Interviewer: What is the target, and where is its site?

Designer: It is a plasmid stabilization system protein from Methanomicrobiaceae. The site spans helices, strands and loops, with acidic, hydrophobic and basic patches. All structures and binding outcomes here are computed predictions, not measurements.

Interviewer: The target sequence is: MAFRLSYSSSARHALKKIPREISLRLVSELKSLAEEKDPAFFLKNLHGFDNPPLYSLRIGRYRAVMSVLDDVMIIHVIEIGHRSSVYRRF

The starting nanobody is: QVKLEESGGGLVQAGGSLRLSCAASGSVSSIQSVGWFRQAPGKEREFVADIFSRTGSIYYADSVKGRFTIYRDNYKNTVYLQMNSLKPEDTAVYYCNAELYRTDDDYWGQGTQVTVSS

Folding the sequences together gives this model.
Amino acid sequence: MAFRLSYSSSARHALKKIPREISLRLVSELKSLAEEKDPAFFLKNLHGFDNPPLYSLRIGRYRAVMSVLDDVMIIHVIEIGHRSSVYRRF
Amino acid sequence: QVKLEESGGGLVQAGGSLRLSCAASGSVSSIQSVGWFRQAPGKEREFVADIFSRTGSIYYADSVKGRFTIYRDNYKNTVYLQMNSLKPEDTAVYYCNAELYRTDDDYWGQGTQVTVSS
């Protein structure tokens, strides 16, 4: 029914390092998104990533990058930056 | 696909108030979030506040929390930034930005100048 959230080790480390208010709100928004039937519908696509597609969510100056599979959302990276620097890691 | 038009900037004395508007047109149902950003001369553009379309969740930068209020009129497709207790350090060009669902595109307005005199 709901999607399971999974955080990479990189994303977990970032959540501990970024301001607490940002991390709590990001987690809250991701949990709400995981309750949707189709979370990818409510996410920004990262163009140039086709195998597999990647998506992002911005809160403030931070961006979480993720994949959405059959029943899991995998949060790969959370960092400060605009799209070009985040895209380069992939 | 989305156009954003900011308005409401101007010159105001410290302690004063302004309300900025960001009117959206075009594919407005595609908007994931609207955010306000600002850039002072010689500084990097900084985040001010955002509001999410799906949840209505709101987020403020620490520097404006308690003084600024972001809110939305869905009928007018307009996001407002009420700025109270303005300080000279709030002087900047204010931009609205729309992040979109299901595309790599995002959109920026042209900016509106806010000048706070001491």
């Amino acid at each position: 029914m709901a999607f399971r959230l999974s955080y990479s080790s990189s994303a977990r480390h970032a959540l501990k390092k970024i301001p607490r208010e940002i991390s709590l709100r990001l987690v809250s928004e991701l949990k709400s998104l995981a309750e949707e039937k189709d979370p990818a519908f409510f996410l920004k696509n990262l163009h140039g990533f086709d195998n597999p597609p990647l998506y992002s969510l911005r809160i403030g100056r931070y961006r979480a990058v993720m994949s959405v599979l059959d029943d899991v959302m995998i949060i790969h990276v959370i960092e400060i930056g605009h799209r070009s620097s985040v895209y380069r890691r992939f | 696909q989305v156009k954003l038009e900011e308005s409401g900037g101007g010159l105001v004395q410290a302690g004063g108030s302004l309300r900025l508007s960001c009117a959206a047109s075009g594919s407005v149902s595609s908007i994931q979030s609207v955010g306000w950003f600002r850039q002072a001369p010689g500084k990097e553009r900084e985040f001010v506040a955002d509001i999410f379309s799906r949840t209505g969740s709101i987020y403020y930068a620490d520097s404006v929390k308690g003084r600024f209020t972001i809110y939305r009129d869905n009928y007018k497709n307009t996001v407002y930034l009420q700025m109270n207790s303005l300080k000279p350090e709030d002087t900047a060009v204010y931009y609205c930005n729309a992040e979109l669902y299901r595309t790599d595109d995002d959109y920026w307005g042209q900016g509106t100048q806010v000048t706070v005199s001491s």

Designer: Numbering is sequential along each chain, without an antibody scheme. Changes are always in the binder, and three-letter names mean target residues unless marked otherwise.

Interviewer: In CDR3, take threonine 103 to tyrosine and aspartate 104 to glutamate. The threonine pairs backbones with Asn45; the aspartate bonds to Arg83 and Tyr87. Upgrade or downgrade?

Designer: Neither; a predicted sideways move, so the start remains our template, the best design so far. Those bonds go, but glutamate hydrogen-bonds to His47 and packs along its loop, perhaps compensating.

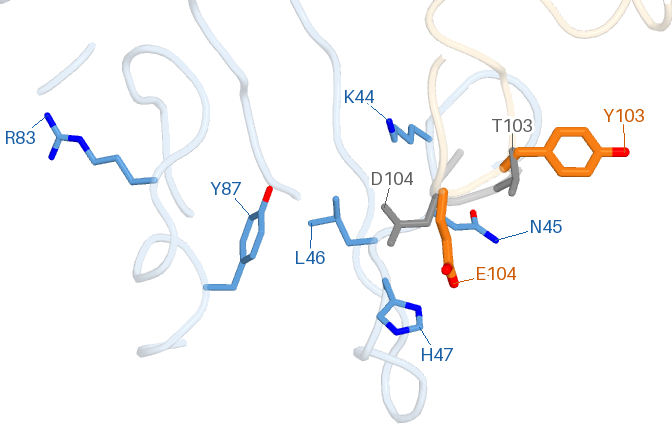
Threonine 103 to tyrosine and aspartate 104 to glutamate near Asn45, His47 and Arg83, with old side chains gray, new ones orange and target residues blue. Each close-up shows one of several predicted models, with close polar atoms joined by dashes; some don't hold up in repeat predictions, and the text doesn't count them.

Interviewer: What is the outcome of glutamine 32 to histidine in CDR1, with threonine 103 to lysine? The originals bond to the backbones of Phe42 and Asn45, respectively.

Designer: A reduction in predicted binding. Both replacements only graze the target. Histidine may fit poorly, or lysine may be unwelcome beside Lys44.

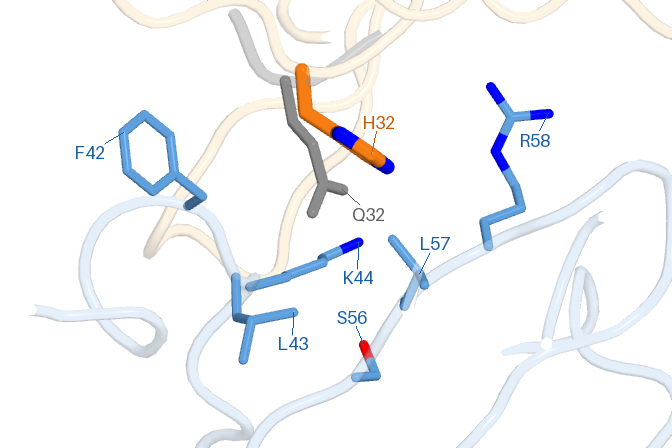
Glutamine 32 to histidine near Phe42, Leu57 and Arg58.

Interviewer: Take aspartate 50 to valine and arginine 54 to tryptophan in CDR2, plus aspartate 104 to glutamine. The first bonds to Gly60, the second to Glu29 and Glu36, the third to Arg83. Which way, if any, does binding move?

Designer: Sharply downward in the prediction, with no reliable placement. Losing charge pairs on both sides of the site may be responsible.

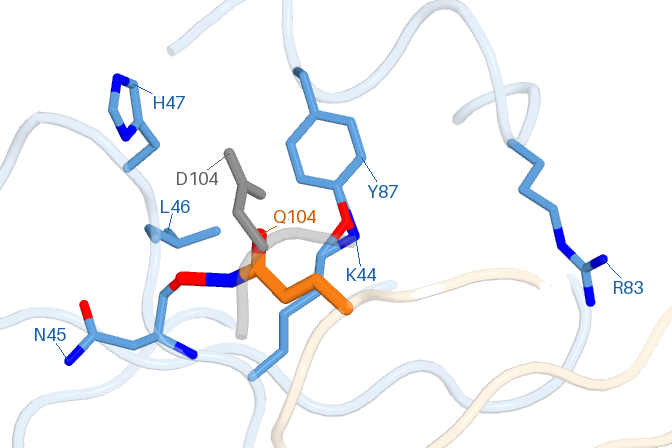
Aspartate 104 to glutamine, with His47, Arg83 and Tyr87.

Interviewer: Could arginine 54 to threonine with isoleucine 58 to valine weaken the interaction? The arginine also lies against Leu33 and Phe42; the isoleucine's backbone bonds to Arg25.

Designer: Yes, a large weakening is predicted, and no convincing complex emerges. Valine can offer the same backbone bond, so I suspect the loss of arginine's reach and charge.

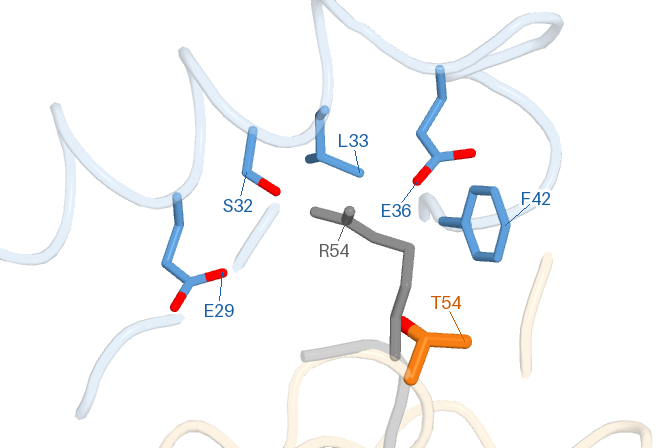
Arginine 54 to threonine, with Glu29, Glu36 and Phe42.

Interviewer: Consider glycine 35 to arginine, tyrosine 59 to asparagine and arginine 102 to proline. Glycine grazes Arg58, tyrosine covers Arg25 and Ile59, and arginine pairs backbones with Leu43. Is affinity gained or lost?

Designer: Much predicted affinity is lost, and the placement is uncertain. Proline cannot donate a backbone hydrogen bond, asparagine covers less surface, and the new arginine may repel Arg58; any could contribute.

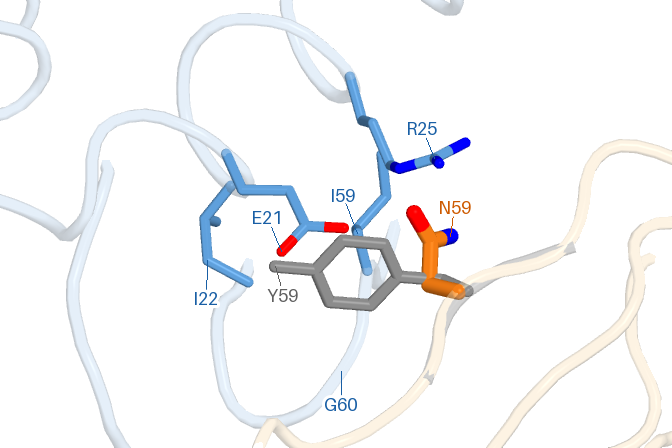
Tyrosine 59 to asparagine, overlaid on the template's pose near Arg25 and Ile59.

Interviewer: Tighter or looser after glutamine 32 to glutamate, tyrosine 59 to alanine and aspartate 106 to tryptophan? The originals contact Phe42, Arg25 and Arg83, respectively.

Designer: Far looser, as modelled, without a dependable pose. Stripping away the tyrosine ring is again a suspect, though it is not isolated.

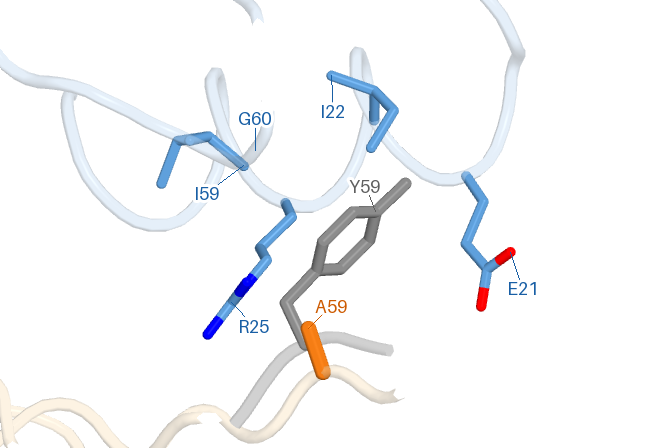
Tyrosine 59 to alanine, with Arg25, Ile59 and Gly60.

Interviewer: Take arginine 102 to tryptophan and aspartate 104 to glutamine. The arginine rests on Phe41; the aspartate pairs with Arg83. Upgrade or downgrade?

Designer: A large predicted downgrade. Tryptophan keeps the Phe41 contact, while glutamine loses the salt bridge and the Tyr87 bond. Glutamate loses those too without evident cost, so the contacts don't fully explain this.

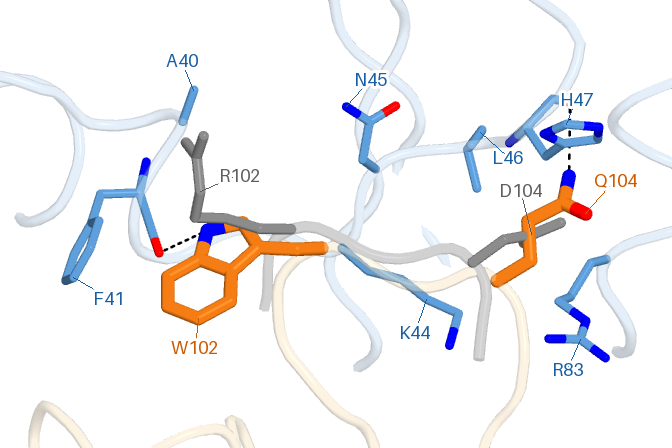
Arginine 102 to tryptophan and aspartate 104 to glutamine near Phe41, His47 and Arg83.

Interviewer: What comes of phenylalanine 52 to glycine and asparagine 97 to glutamine? The CDR2 ring touches Glu29, Leu57 and Ile59; the CDR3 asparagine hydrogen-bonds to Arg58.

Designer: A predicted improvement, and this becomes the template. Glycine makes no lasting contact, glutamine keeps the bond, and the binder's Gln32 and Ser33 gain bonds to Arg58. Removing the rigid ring may let CDR1 settle closer.

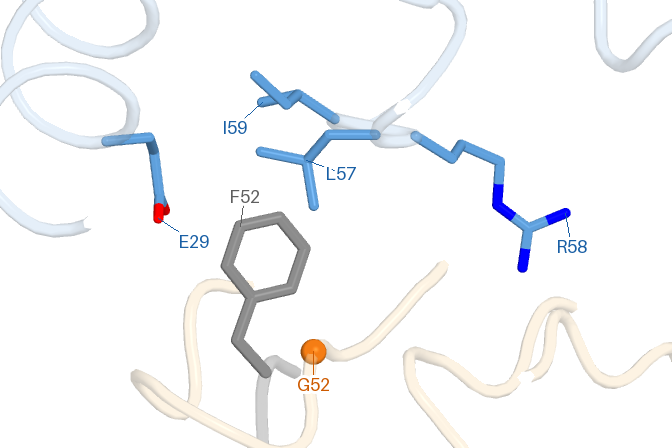
Phenylalanine 52 to glycine near Glu29, Leu57 and Ile59.

Interviewer: In what direction, if any, do tyrosine 59 to asparagine and aspartate 104 to asparagine move binding? The tyrosine covers Arg25, Ile59 and Gly60; the aspartate holds His47, Arg83 and Tyr87.

Designer: Downward, in the prediction. The binder sits differently, with position 59 against Glu21 and the backbone of 104 bonded to Arg58. The originals may help fix its orientation.

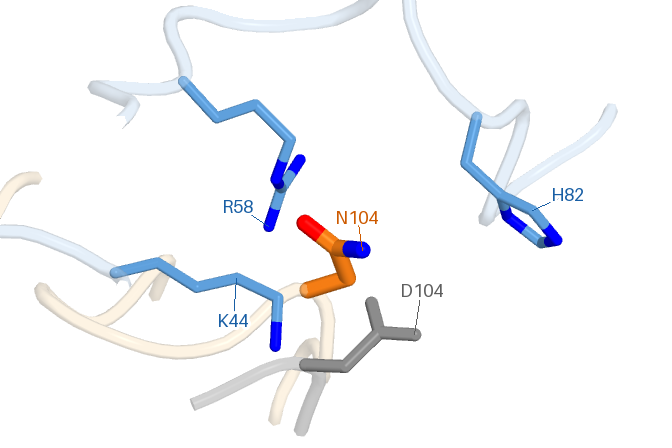
Aspartate 104 to asparagine near Lys44, Arg58 and His82, with the old binder overlaid on the new pose.

Interviewer: Could serine 33 to asparagine, glutamine 97 back to asparagine and tyrosine 101 to glutamine weaken binding? The first two bond to Arg58; the tyrosine leans on Phe42.

Designer: Unlikely; they are predicted to strengthen it, and all enter the template. Positions 97 and 101 keep their contacts, while the binder's Asn33 lies against Arg58 and bonds to its backbone. The longer amide may help, though the changes are not separated.

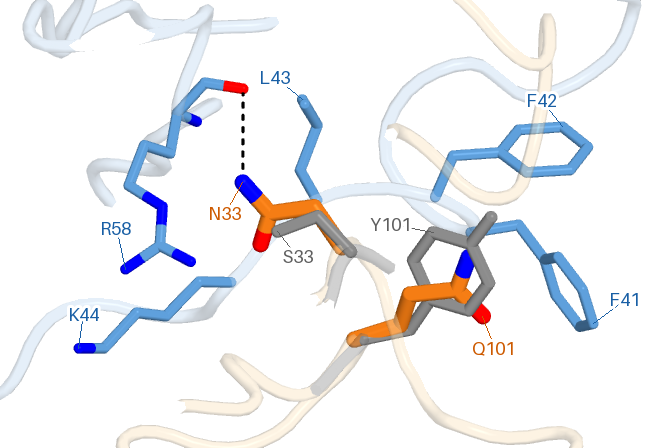
Serine 33 to asparagine and tyrosine 101 to glutamine near Arg58 and Phe42.

Interviewer: Does glycine 52 to leucine with leucine 100 to methionine gain or lose affinity? The glycine has no stable partner, and the old leucine only brushes Lys44.

Designer: It gains predicted affinity and becomes the template. The new leucine nestles against Glu29 and Ile59, while methionine stays peripheral. Leucine plausibly fills the space without phenylalanine's crowding.

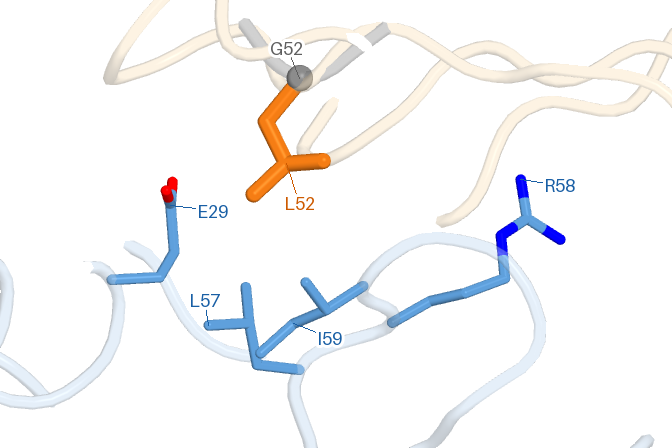
Glycine 52 to leucine near Glu29 and Ile59.

Interviewer: Take threonine 55 to serine, serine 57 to asparagine and asparagine 97 to lysine. The first two bond to Glu29, the third to Arg58. Tighter or looser?

Designer: Much looser, by prediction. The Glu29 bonds survive, but lysine puts a positive charge beside Arg58, the pose shifts, and the binder's Gln32 loses contacts. Repulsion is a likely cause.

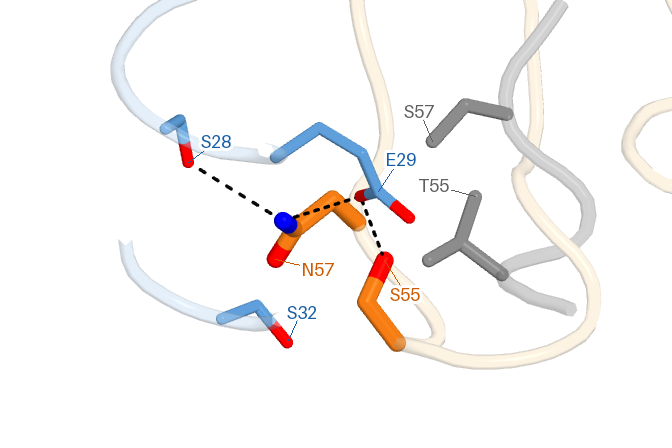
Threonine 55 to serine and serine 57 to asparagine near Ser28, Glu29 and Ser32.

Interviewer: Are glycine 35 to asparagine, threonine 55 to arginine and arginine 102 to lysine an upgrade or a downgrade? Glycine grazes Arg58, threonine bonds to Glu29, and arginine to Phe41, Leu43 and Asn45.

Designer: A predicted downgrade. The new arginine forms a salt bridge with Glu29, but lysine drops the Phe41 and Asn45 bonds, and CDR1 releases the Arg58 backbone. Those losses may outweigh the added attraction.

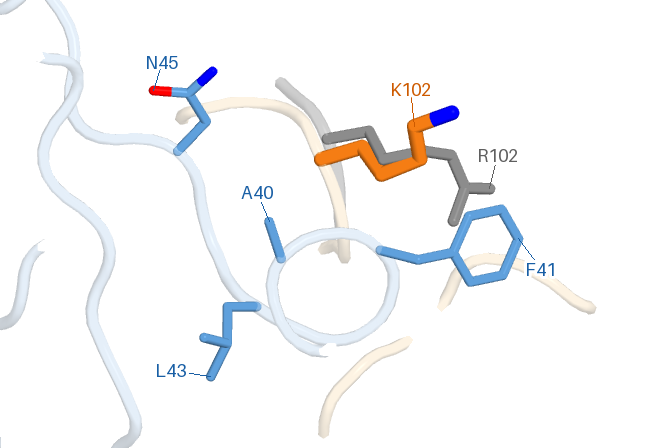
Arginine 102 to lysine near Phe41, Leu43 and Asn45.

Interviewer: What follows from threonine 55 to valine, glutamate 99 to glycine and aspartate 105 to serine? Threonine bonds to Glu29, glutamate pairs with Lys44, Arg58 and Arg63, and aspartate skims Lys44.

Designer: No meaningful difference in predicted binding, so the template stays. The bond and salt bridges vanish, but the pose shifts and the binder's framework Phe37 and Phe47 meet Tyr87, possibly compensating.

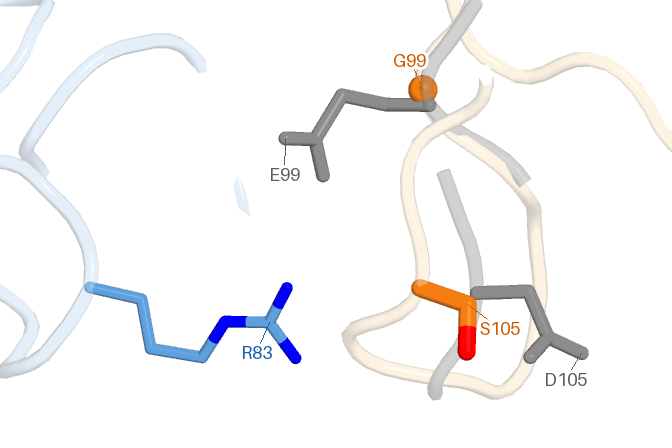
Glutamate 99 to glycine and aspartate 105 to serine, with Arg83 and the old binder overlaid on the new pose.

Interviewer: Consider aspartate 50 to methionine, arginine 54 to glutamate and aspartate 106 to asparagine. The first bonds to Gly60, the second pairs with Glu36, and the third hardly reaches Lys44. Which way does binding go, if either?

Designer: Steeply downward in the prediction, with no trustworthy placement. Glutamate would face Glu29 and Glu36, so charge repulsion probably contributes.

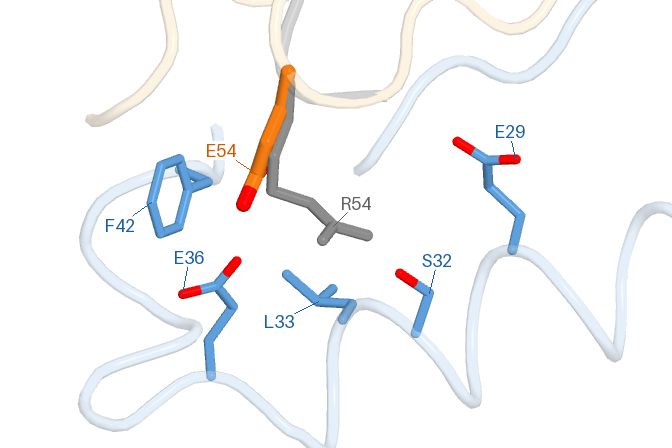
Arginine 54 to glutamate, overlaid on the template's pose near Glu29 and Glu36.

Interviewer: Could glutamine 32 to glycine and serine 57 to glycine weaken the interaction? Glutamine bonds to the backbones of Phe42, Ser56 and Arg58, and serine to Glu29.

Designer: Unlikely; predicted binding stays similar, and the template stands. Those bonds disappear, but the binder's Asp50 gains a salt bridge with Arg58, which may offset them.

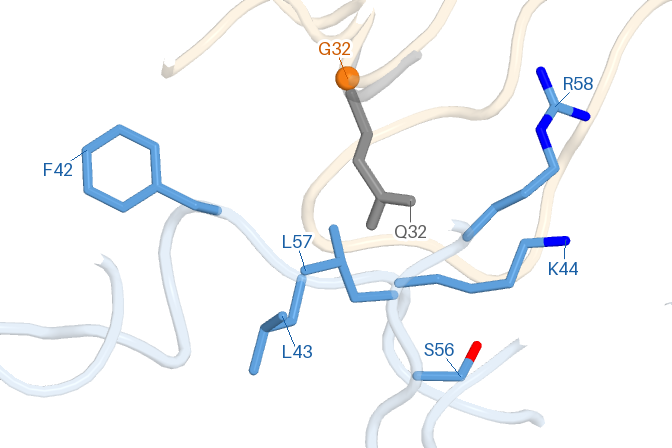
Glutamine 32 to glycine near Phe42, Ser56 and Arg58.

Interviewer: Take asparagine 33 to valine, aspartate 50 to glutamine and tyrosine 59 to isoleucine. The originals bond to Arg58, Gly60 and Glu29, respectively. Is affinity gained or lost?

Designer: Neither; predicted affinity is conserved, and the template is kept. Valine still touches Arg58, glutamine bonds to Arg58 and Gly60, and isoleucine covers Arg25 and Ile59. Hydrophobic bulk may suffice at binder position 59.

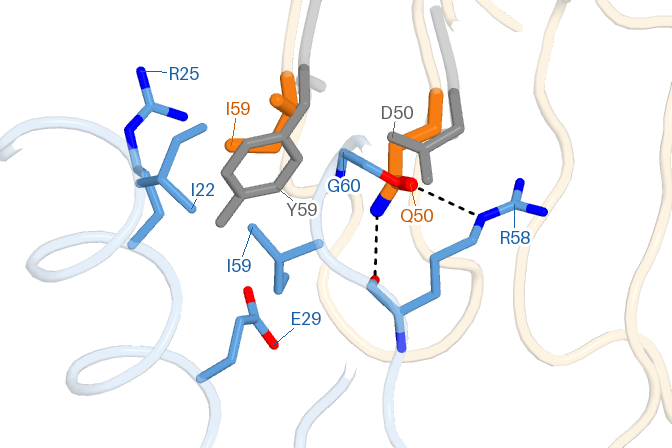
Tyrosine 59 to isoleucine and aspartate 50 to glutamine near Arg25, Arg58, Ile59 and Gly60.

Interviewer: Which design is best overall?

Designer: The one carrying serine 33 to asparagine, phenylalanine 52 to leucine, leucine 100 to methionine and tyrosine 101 to glutamine. It is predicted to bind far better than the start, with a confidently modelled interface.

Its sequence is: QVKLEESGGGLVQAGGSLRLSCAASGSVSSIQNVGWFRQAPGKEREFVADILSRTGSIYYADSVKGRFTIYRDNYKNTVYLQMNSLKPEDTAVYYCNAEMQRTDDDYWGQGTQVTVSS

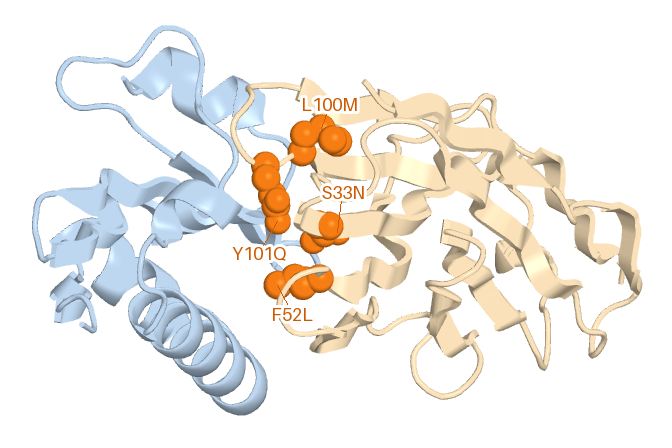
The final complex, with the target pale blue, the binder pale orange and side chains that differ from the start as orange spheres.

Interviewer: What does this target want from a binder?

Designer: Since the changes come in groups, each preference is an inference. The predictions favor arginine at binder position 54, reaching across Leu33 and Phe42 to Glu36, with leucine at 52 and a substantial hydrophobic side chain at 59 against Ile59. Around Arg58, they favor neutral amides at 33 and 97, with a hydrogen-bonding side chain at 50 for Gly60. In CDR3, they favor arginine at 102, a backbone that pairs with Leu43, and an acidic residue at 104.

Binder positions 32, 57 and 99 can lose their side chains when other contacts appear. The predictions disfavor positive charge beside Arg58, negative charge facing Glu29 and Glu36, small residues at 59, and proline in the paired stretch of CDR3.